The target is a DUF6894 domain-containing protein from an unclassified Methylobacterium.

Target sequence: MPRFYFDFQTDSLRLDDEEGFEWESLETGRREALRTLGEIAKEALSKGNEQTLNASIRDVDGRVAYTATVTVTGTWHQASIEPVSRPRERG

Starting minibinder sequence: HPLKLITLIITIDNDDFVIIITIVVDDDDNIPIRIRHKAKSPSSEKALRETFFRIVKELILHPKEVIRAVKKANAQ

The two are predicted to dock like this:
């Protein structure tokens, strides 16, 4: 079974997988990396965080076989948001 | 001014696997984290893999807590 290494990078952290895992194929490993990115992005959005998430998959030769990037952004528009001193209609 | 390389090592060692997380603090613009791991049997590989991705998720979602823990360890 081929071995792949999963590295992750954000604006504040770089996580390096030094051992890797054996997978049936690059595709099965790729799906797991994307699933992990999706879970992180979902929670980042709920917390209102803005960040870029990168996953890289390396083979045993050290070559990057796949990279995925997720960017989480959100923007408030002051015209859309009532001042804090106004009570919200219909609770 | 000497290099201040402060290393926090977190070890998870149970019947199924070992995971060693090494966090190196030299500044705080981007913290390198190295993860070594080994299953203690072939049947433990799946559990190790699942735990690895859970750790990745938790580290990424709580970066200020990681930074704070490393700085607290350095203060001792």
């Amino acid at each position: 079974m081929p071995r792949f290494y999963f590295d992750f990078q954000t604006d504040s952290l770089r996580l390096d997988d030094e051992e890797g895992f054996e997978w049936e194929s690059l595709e099965t490993g790729r799906r797991e990396a994307l699933r992990t990115l999706g879970e992180i992005a979902k929670e980042a959005l709920s917390k209102g965080n803005e960040q870029t998430l990168n996953a890289s998959i390396r083979d045993v030769d050290g070559r990057v076989a796949y990279t995925a990037t997720v960017t989480v952004t959100g923007t408030w528009h002051q015209a859309s948001i009532e001042p804090v001193s106004r009570p919200r209609e219909r609770g | 001014h000497p290099l201040k390389l402060i290393t926090l090592i977190i070890t998870i060692d149970n019947d199924d696997f070992v995971i060693i997380i090494t966090i190196v603090v030299d500044d705080d613009d981007n913290i390198p984290i190295r993860i070594r791991h080994k299953a203690k049997s072939p049947s433990s590989e799946k559990a190790l893999r699942e735990t690895f991705f859970r750790i990745v998720k938790e580290l990424i979602l709580h970066p200020k807590e990681v930074i704070r823990a490393v700085k607290k360890a350095n203060a001792q």

All structures and binding effects here are computed predictions, so experiments might show something different.

## Variant 1: L48F

Binder L48, in helix 1, rests against target F21. Replacing it with phenylalanine is predicted to be deleterious. The ring still meets F21; elsewhere, binder R49 gains a salt bridge to target E24, while binder I33 loses target L13. The larger side chain may shift how the binder sits.

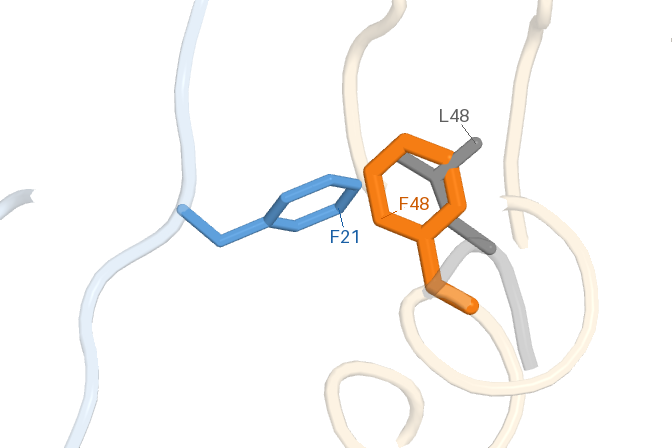
L48F beside target F21, with the old side chain gray, the new one orange and the target residue blue. Each close-up shows one of several predicted models, with close polar atoms joined by dashes; the description keeps to bonds found in a majority of the models.

## Variant 2: H37E

In strand 3, binder H37 hydrogen-bonds to target D17 and lies against E19, G20 and F21. Glutamate here is predicted to be neutral and is not kept. It brings a negative charge close to target D17 but hydrogen-bonds to the G20 backbone, and the two effects may cancel.

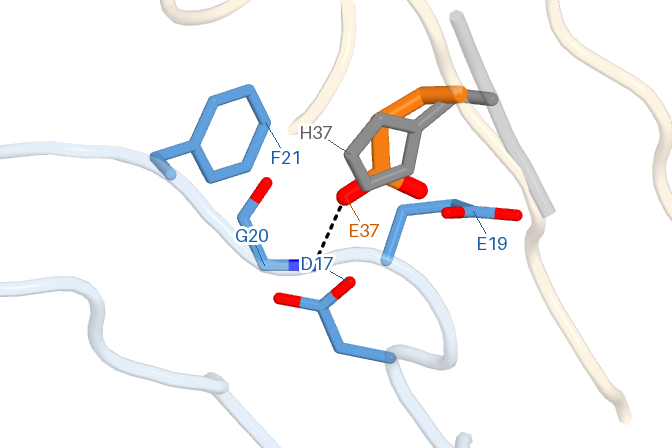
H37E with target D17, E19, G20 and F21.

## Variant 3: F52L

Leucine replaces binder F52, a helix 1 residue that contacts target D17 and F21. The variant is a poorer predicted binder than the parent. L52 reaches F21 but not D17, and binder F53 loses target T36. Although other contacts appear, the aromatic ring probably fills this space better.

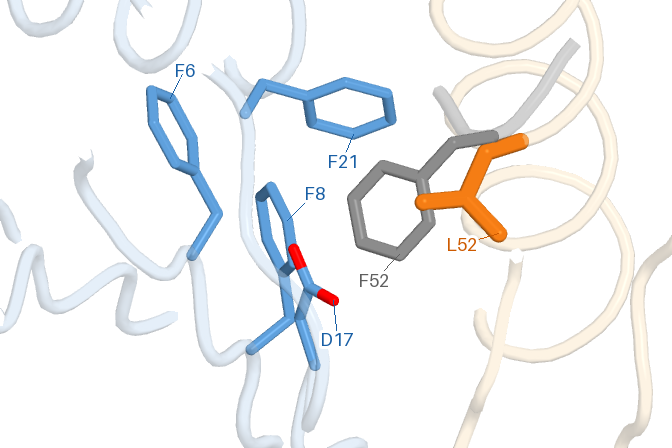
F52L with target F6, F8, D17 and F21.

## Variant 4: I6Y

Binder I6, in strand 1, has no stable contact with the target. With tyrosine there, the design is more likely to bind, by the model, and becomes the parent. Y6 also stays off the target, while binder I35 gains target L15 and binder P63 loses target L13. An indirect effect through the binder's fold is possible, but the contacts do not settle the cause.

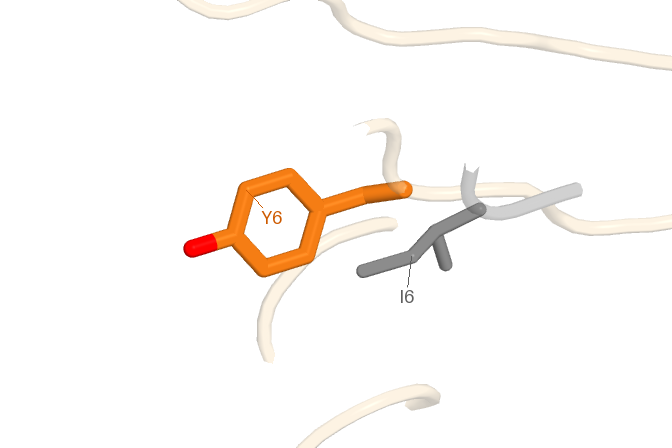
I6Y, with no target residue close enough to draw.

## Variant 5: R68K

This mutation exchanges one positive residue for another at binder R68, a helix 2 position without a lasting target contact. Predicted binding is about unchanged, so arginine stays. Lysine finds no partner on the target either, which likely explains the tolerance.

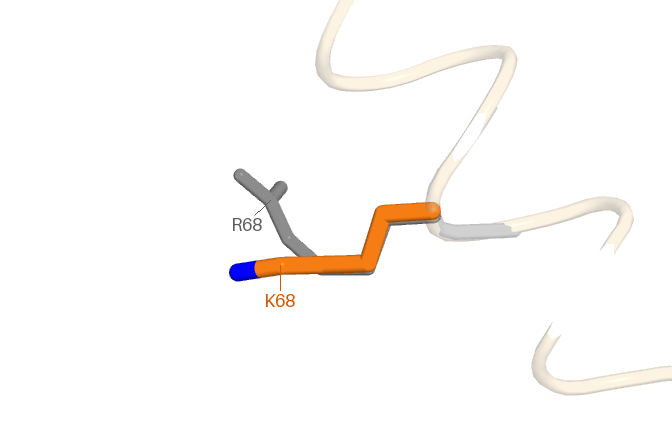
R68K, with no target residue in drawing range.

## Variant 6: I55L

Binder I55 belongs to helix 1 but does not engage the target. Its isomer leucine is neutral in the prediction and is not adopted. No target contact appears, and the similar size and hydrophobicity presumably leave the helix undisturbed.

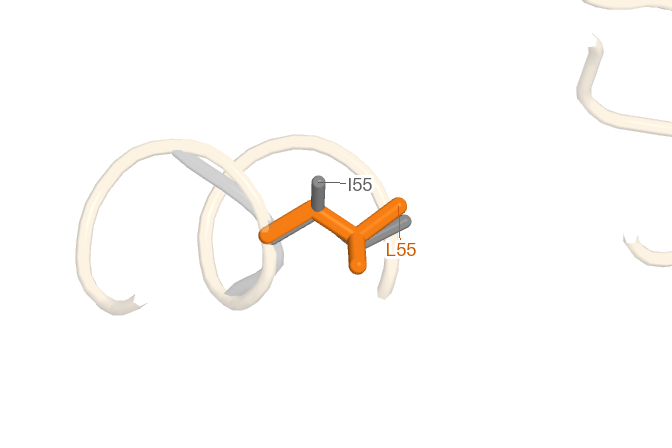
I55L, with no target residue near enough to show.

## Variant 7: I31H

Binder I31, in strand 3, forms backbone hydrogen bonds with target S12 and R14 and leans on L13. By the model, histidine makes the design less likely to bind. H31 holds none of these contacts, and binder I35 loses target L15. A hydrophobic, beta-branched side chain suits a strand and probably helps keep this end paired with the target.

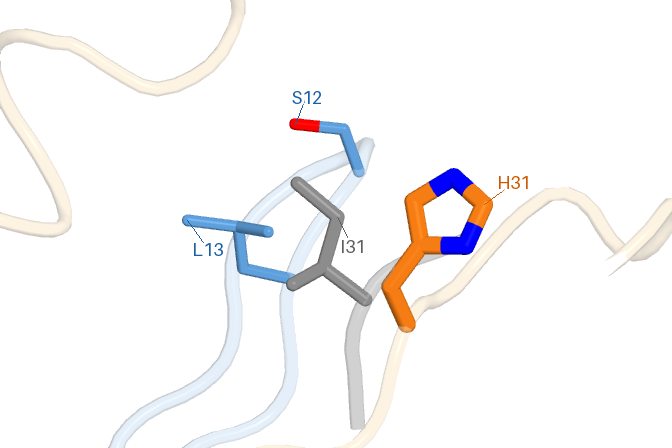
I31H with target S12 and L13.

## Variant 8: P32T

Next along strand 3, binder P32 only grazes target R14. Threonine gives a better predicted binder, and the parent now carries both I6Y and P32T. T32 is just as marginal against R14, and binder I60 loses target T10, so contacts do not explain the gain. Proline lacks a backbone NH and fits poorly in strands, so removing it may steady the pairing strand.

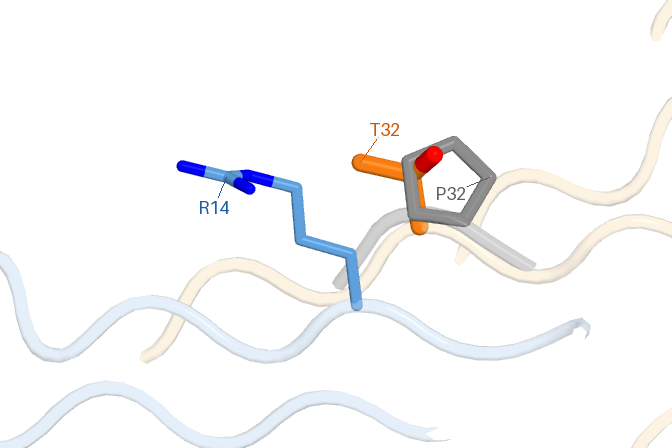
P32T beside target R14.

## Variant 9: H37Y

Tyrosine takes the place of binder H37, which hydrogen-bonds to target D17 and touches E19, G20 and F21. The variant is about as likely to bind as the parent, by the model, and is set aside. Y37 retains those interactions, adds packing against D17 and hydrogen-bonds to the G20 backbone. One polar aromatic ring seems to substitute for another, with no evident benefit from the extra contacts.

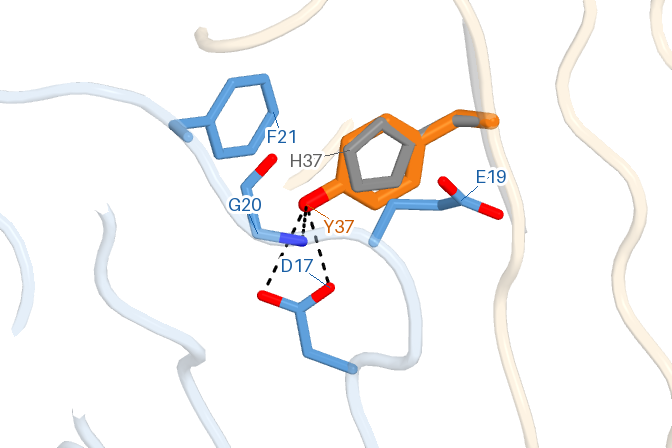
H37Y with target D17, E19, G20 and F21.

## Variant 10: H62A

In the parent, binder loop residue H62 hydrogen-bonds to target K47. Trimming it to alanine has no clear predicted effect, and histidine remains. The bond disappears, while binder L61 gains target A44. Either the bond contributes little or the new packing offsets its loss.

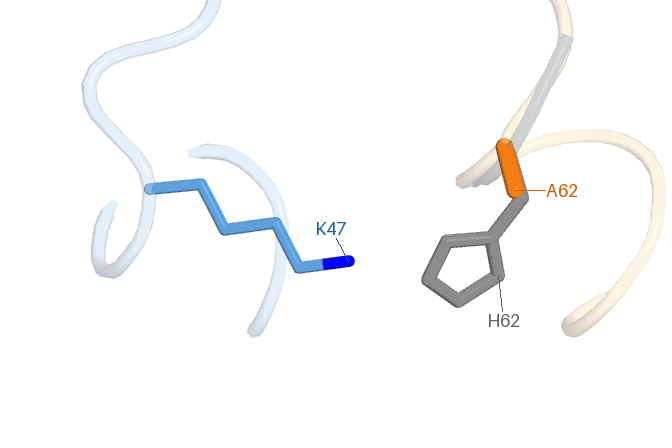
H62A beside target K47.

## Variant 11: A47K

Binder A47, in helix 1, makes no persistent target contact. Lysine is predicted to be neutral and is not carried forward. Despite its length it finds no target partner, suggesting that added positive charge does little here.

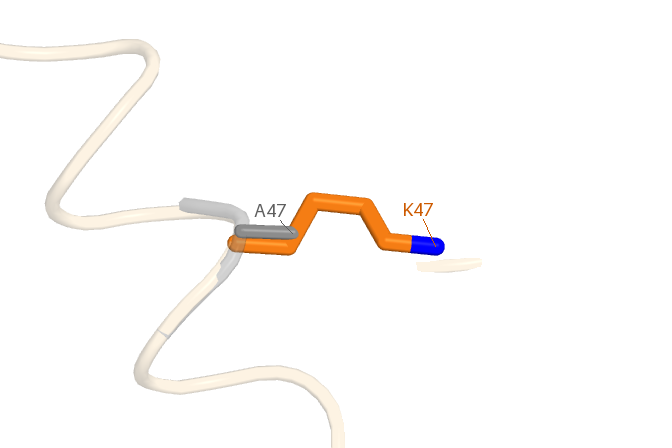
Binder mutation A47K, with no target residue close enough to draw.

## Variant 12: R34Y

Binder R34, in strand 3, lies against target E18 and forms a salt bridge with it. The tyrosine variant is a comparable predicted binder, leaving the parent unchanged. Y34 keeps the packing without the charge pair, so this salt bridge appears dispensable.

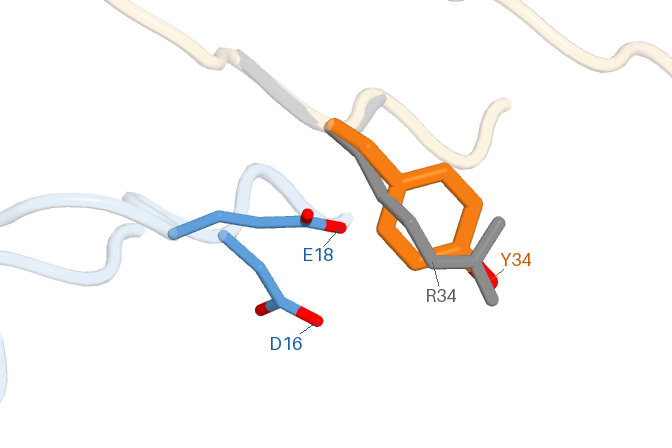
R34Y with target D16 and E18.

## Variant 13: R49A

From helix 1, binder R49 stretches across target F21 and W23. Shortening it to alanine makes little difference to predicted binding, and the parent stands. A49 touches only F21, while binder F52 gains target F6. The reach to target W23 from this position is probably not essential.

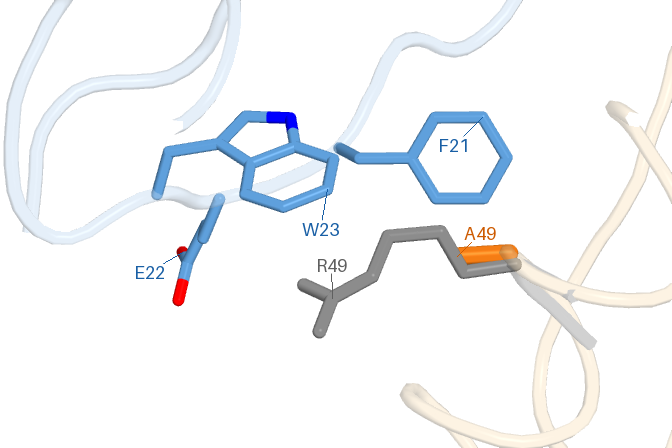
R49A with target F21, E22 and W23.

## Variant 14: R36H

Binder R36, in strand 3, contacts target E18 and E19, with a salt bridge to the latter. The model treats histidine as neutral, and arginine is retained. H36 touches both glutamates and hydrogen-bonds to E19, which may be an adequate replacement for the charge pair.

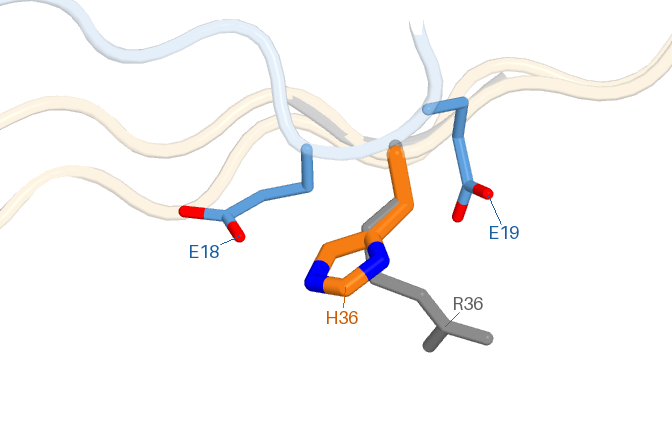
R36H with target E18 and E19.

## Variant 15: L48M

Binder L48, still against target F21, now becomes methionine. Predicted binding matches the parent's fairly closely, so leucine stays. M48 preserves the F21 contact. A flexible hydrophobic chain may fit where the bulky, rigid ring of phenylalanine is harder to accommodate.

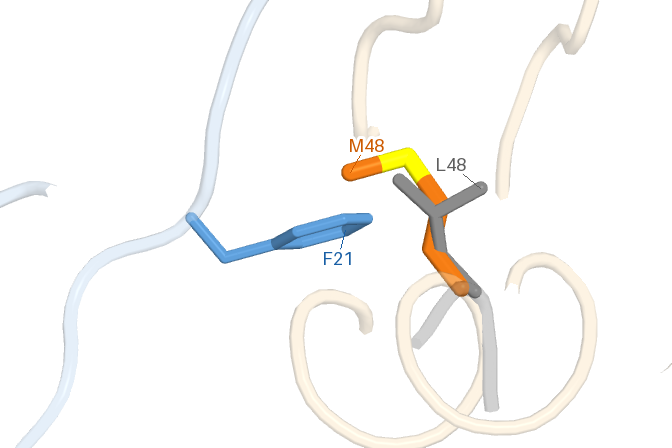
L48M beside target F21.

## Variant 16: H37K

Lysine replaces binder H37, the hydrogen-bond partner of target D17 and neighbor of E19, G20 and F21. This mutation is predicted to be deleterious and is dropped. K37 forms a salt bridge with D17, makes a backbone hydrogen bond with E19 and keeps F21, but loses G20. Histidine, glutamate and tyrosine all contact G20, so fit against this target loop may matter more than complementary charge.

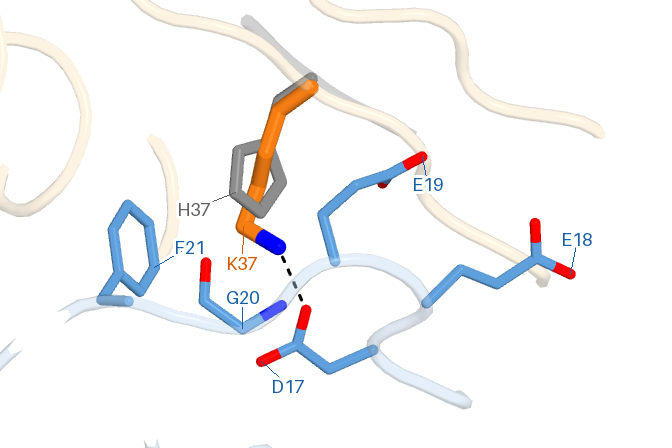
H37K with target D17, E18, E19, G20 and F21.

## Final design

The best design carries I6Y and P32T and is a far better predicted binder than the start.

Final sequence: HPLKLYTLIITIDNDDFVIIITIVVDDDDNITIRIRHKAKSPSSEKALRETFFRIVKELILHPKEVIRAVKKANAQ

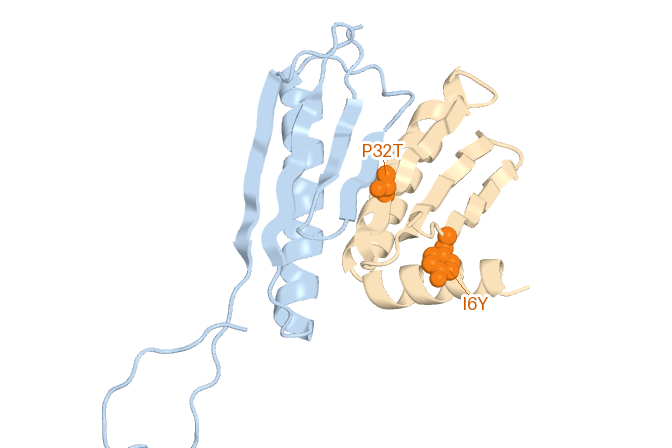
The final complex, with the target pale blue, the binder pale orange and the side chains changed by I6Y and P32T as orange spheres.

## What the target wants

The predictions favor a binder strand paired with the target's backbone, through binder I31, I33 and I35 against target S12, R14, D16 and E18. Hydrophobic, strand-forming side chains at these positions also cover target L13 and L15. Threonine is favored over proline at binder position 32, and tyrosine over isoleucine at position 6, possibly because they support the fold.

Helix 1 supplies the other main surface. The predictions favor an aromatic ring at binder position 52 and leucine or methionine at 48, both against target F21. Binder F53, V56, I60 and L61 cover a patch that includes target F6, F8, W23 and I40, although no variant tests them. At binder position 37, side chains that keep contact with target G20 fare best.

Binder R34, R36, R49 and H62 each tolerate the one replacement tried, and a new salt bridge does not guarantee better predicted binding. The changes to avoid, by the model, are histidine at binder position 31, lysine at 37, phenylalanine at 48 and leucine at 52.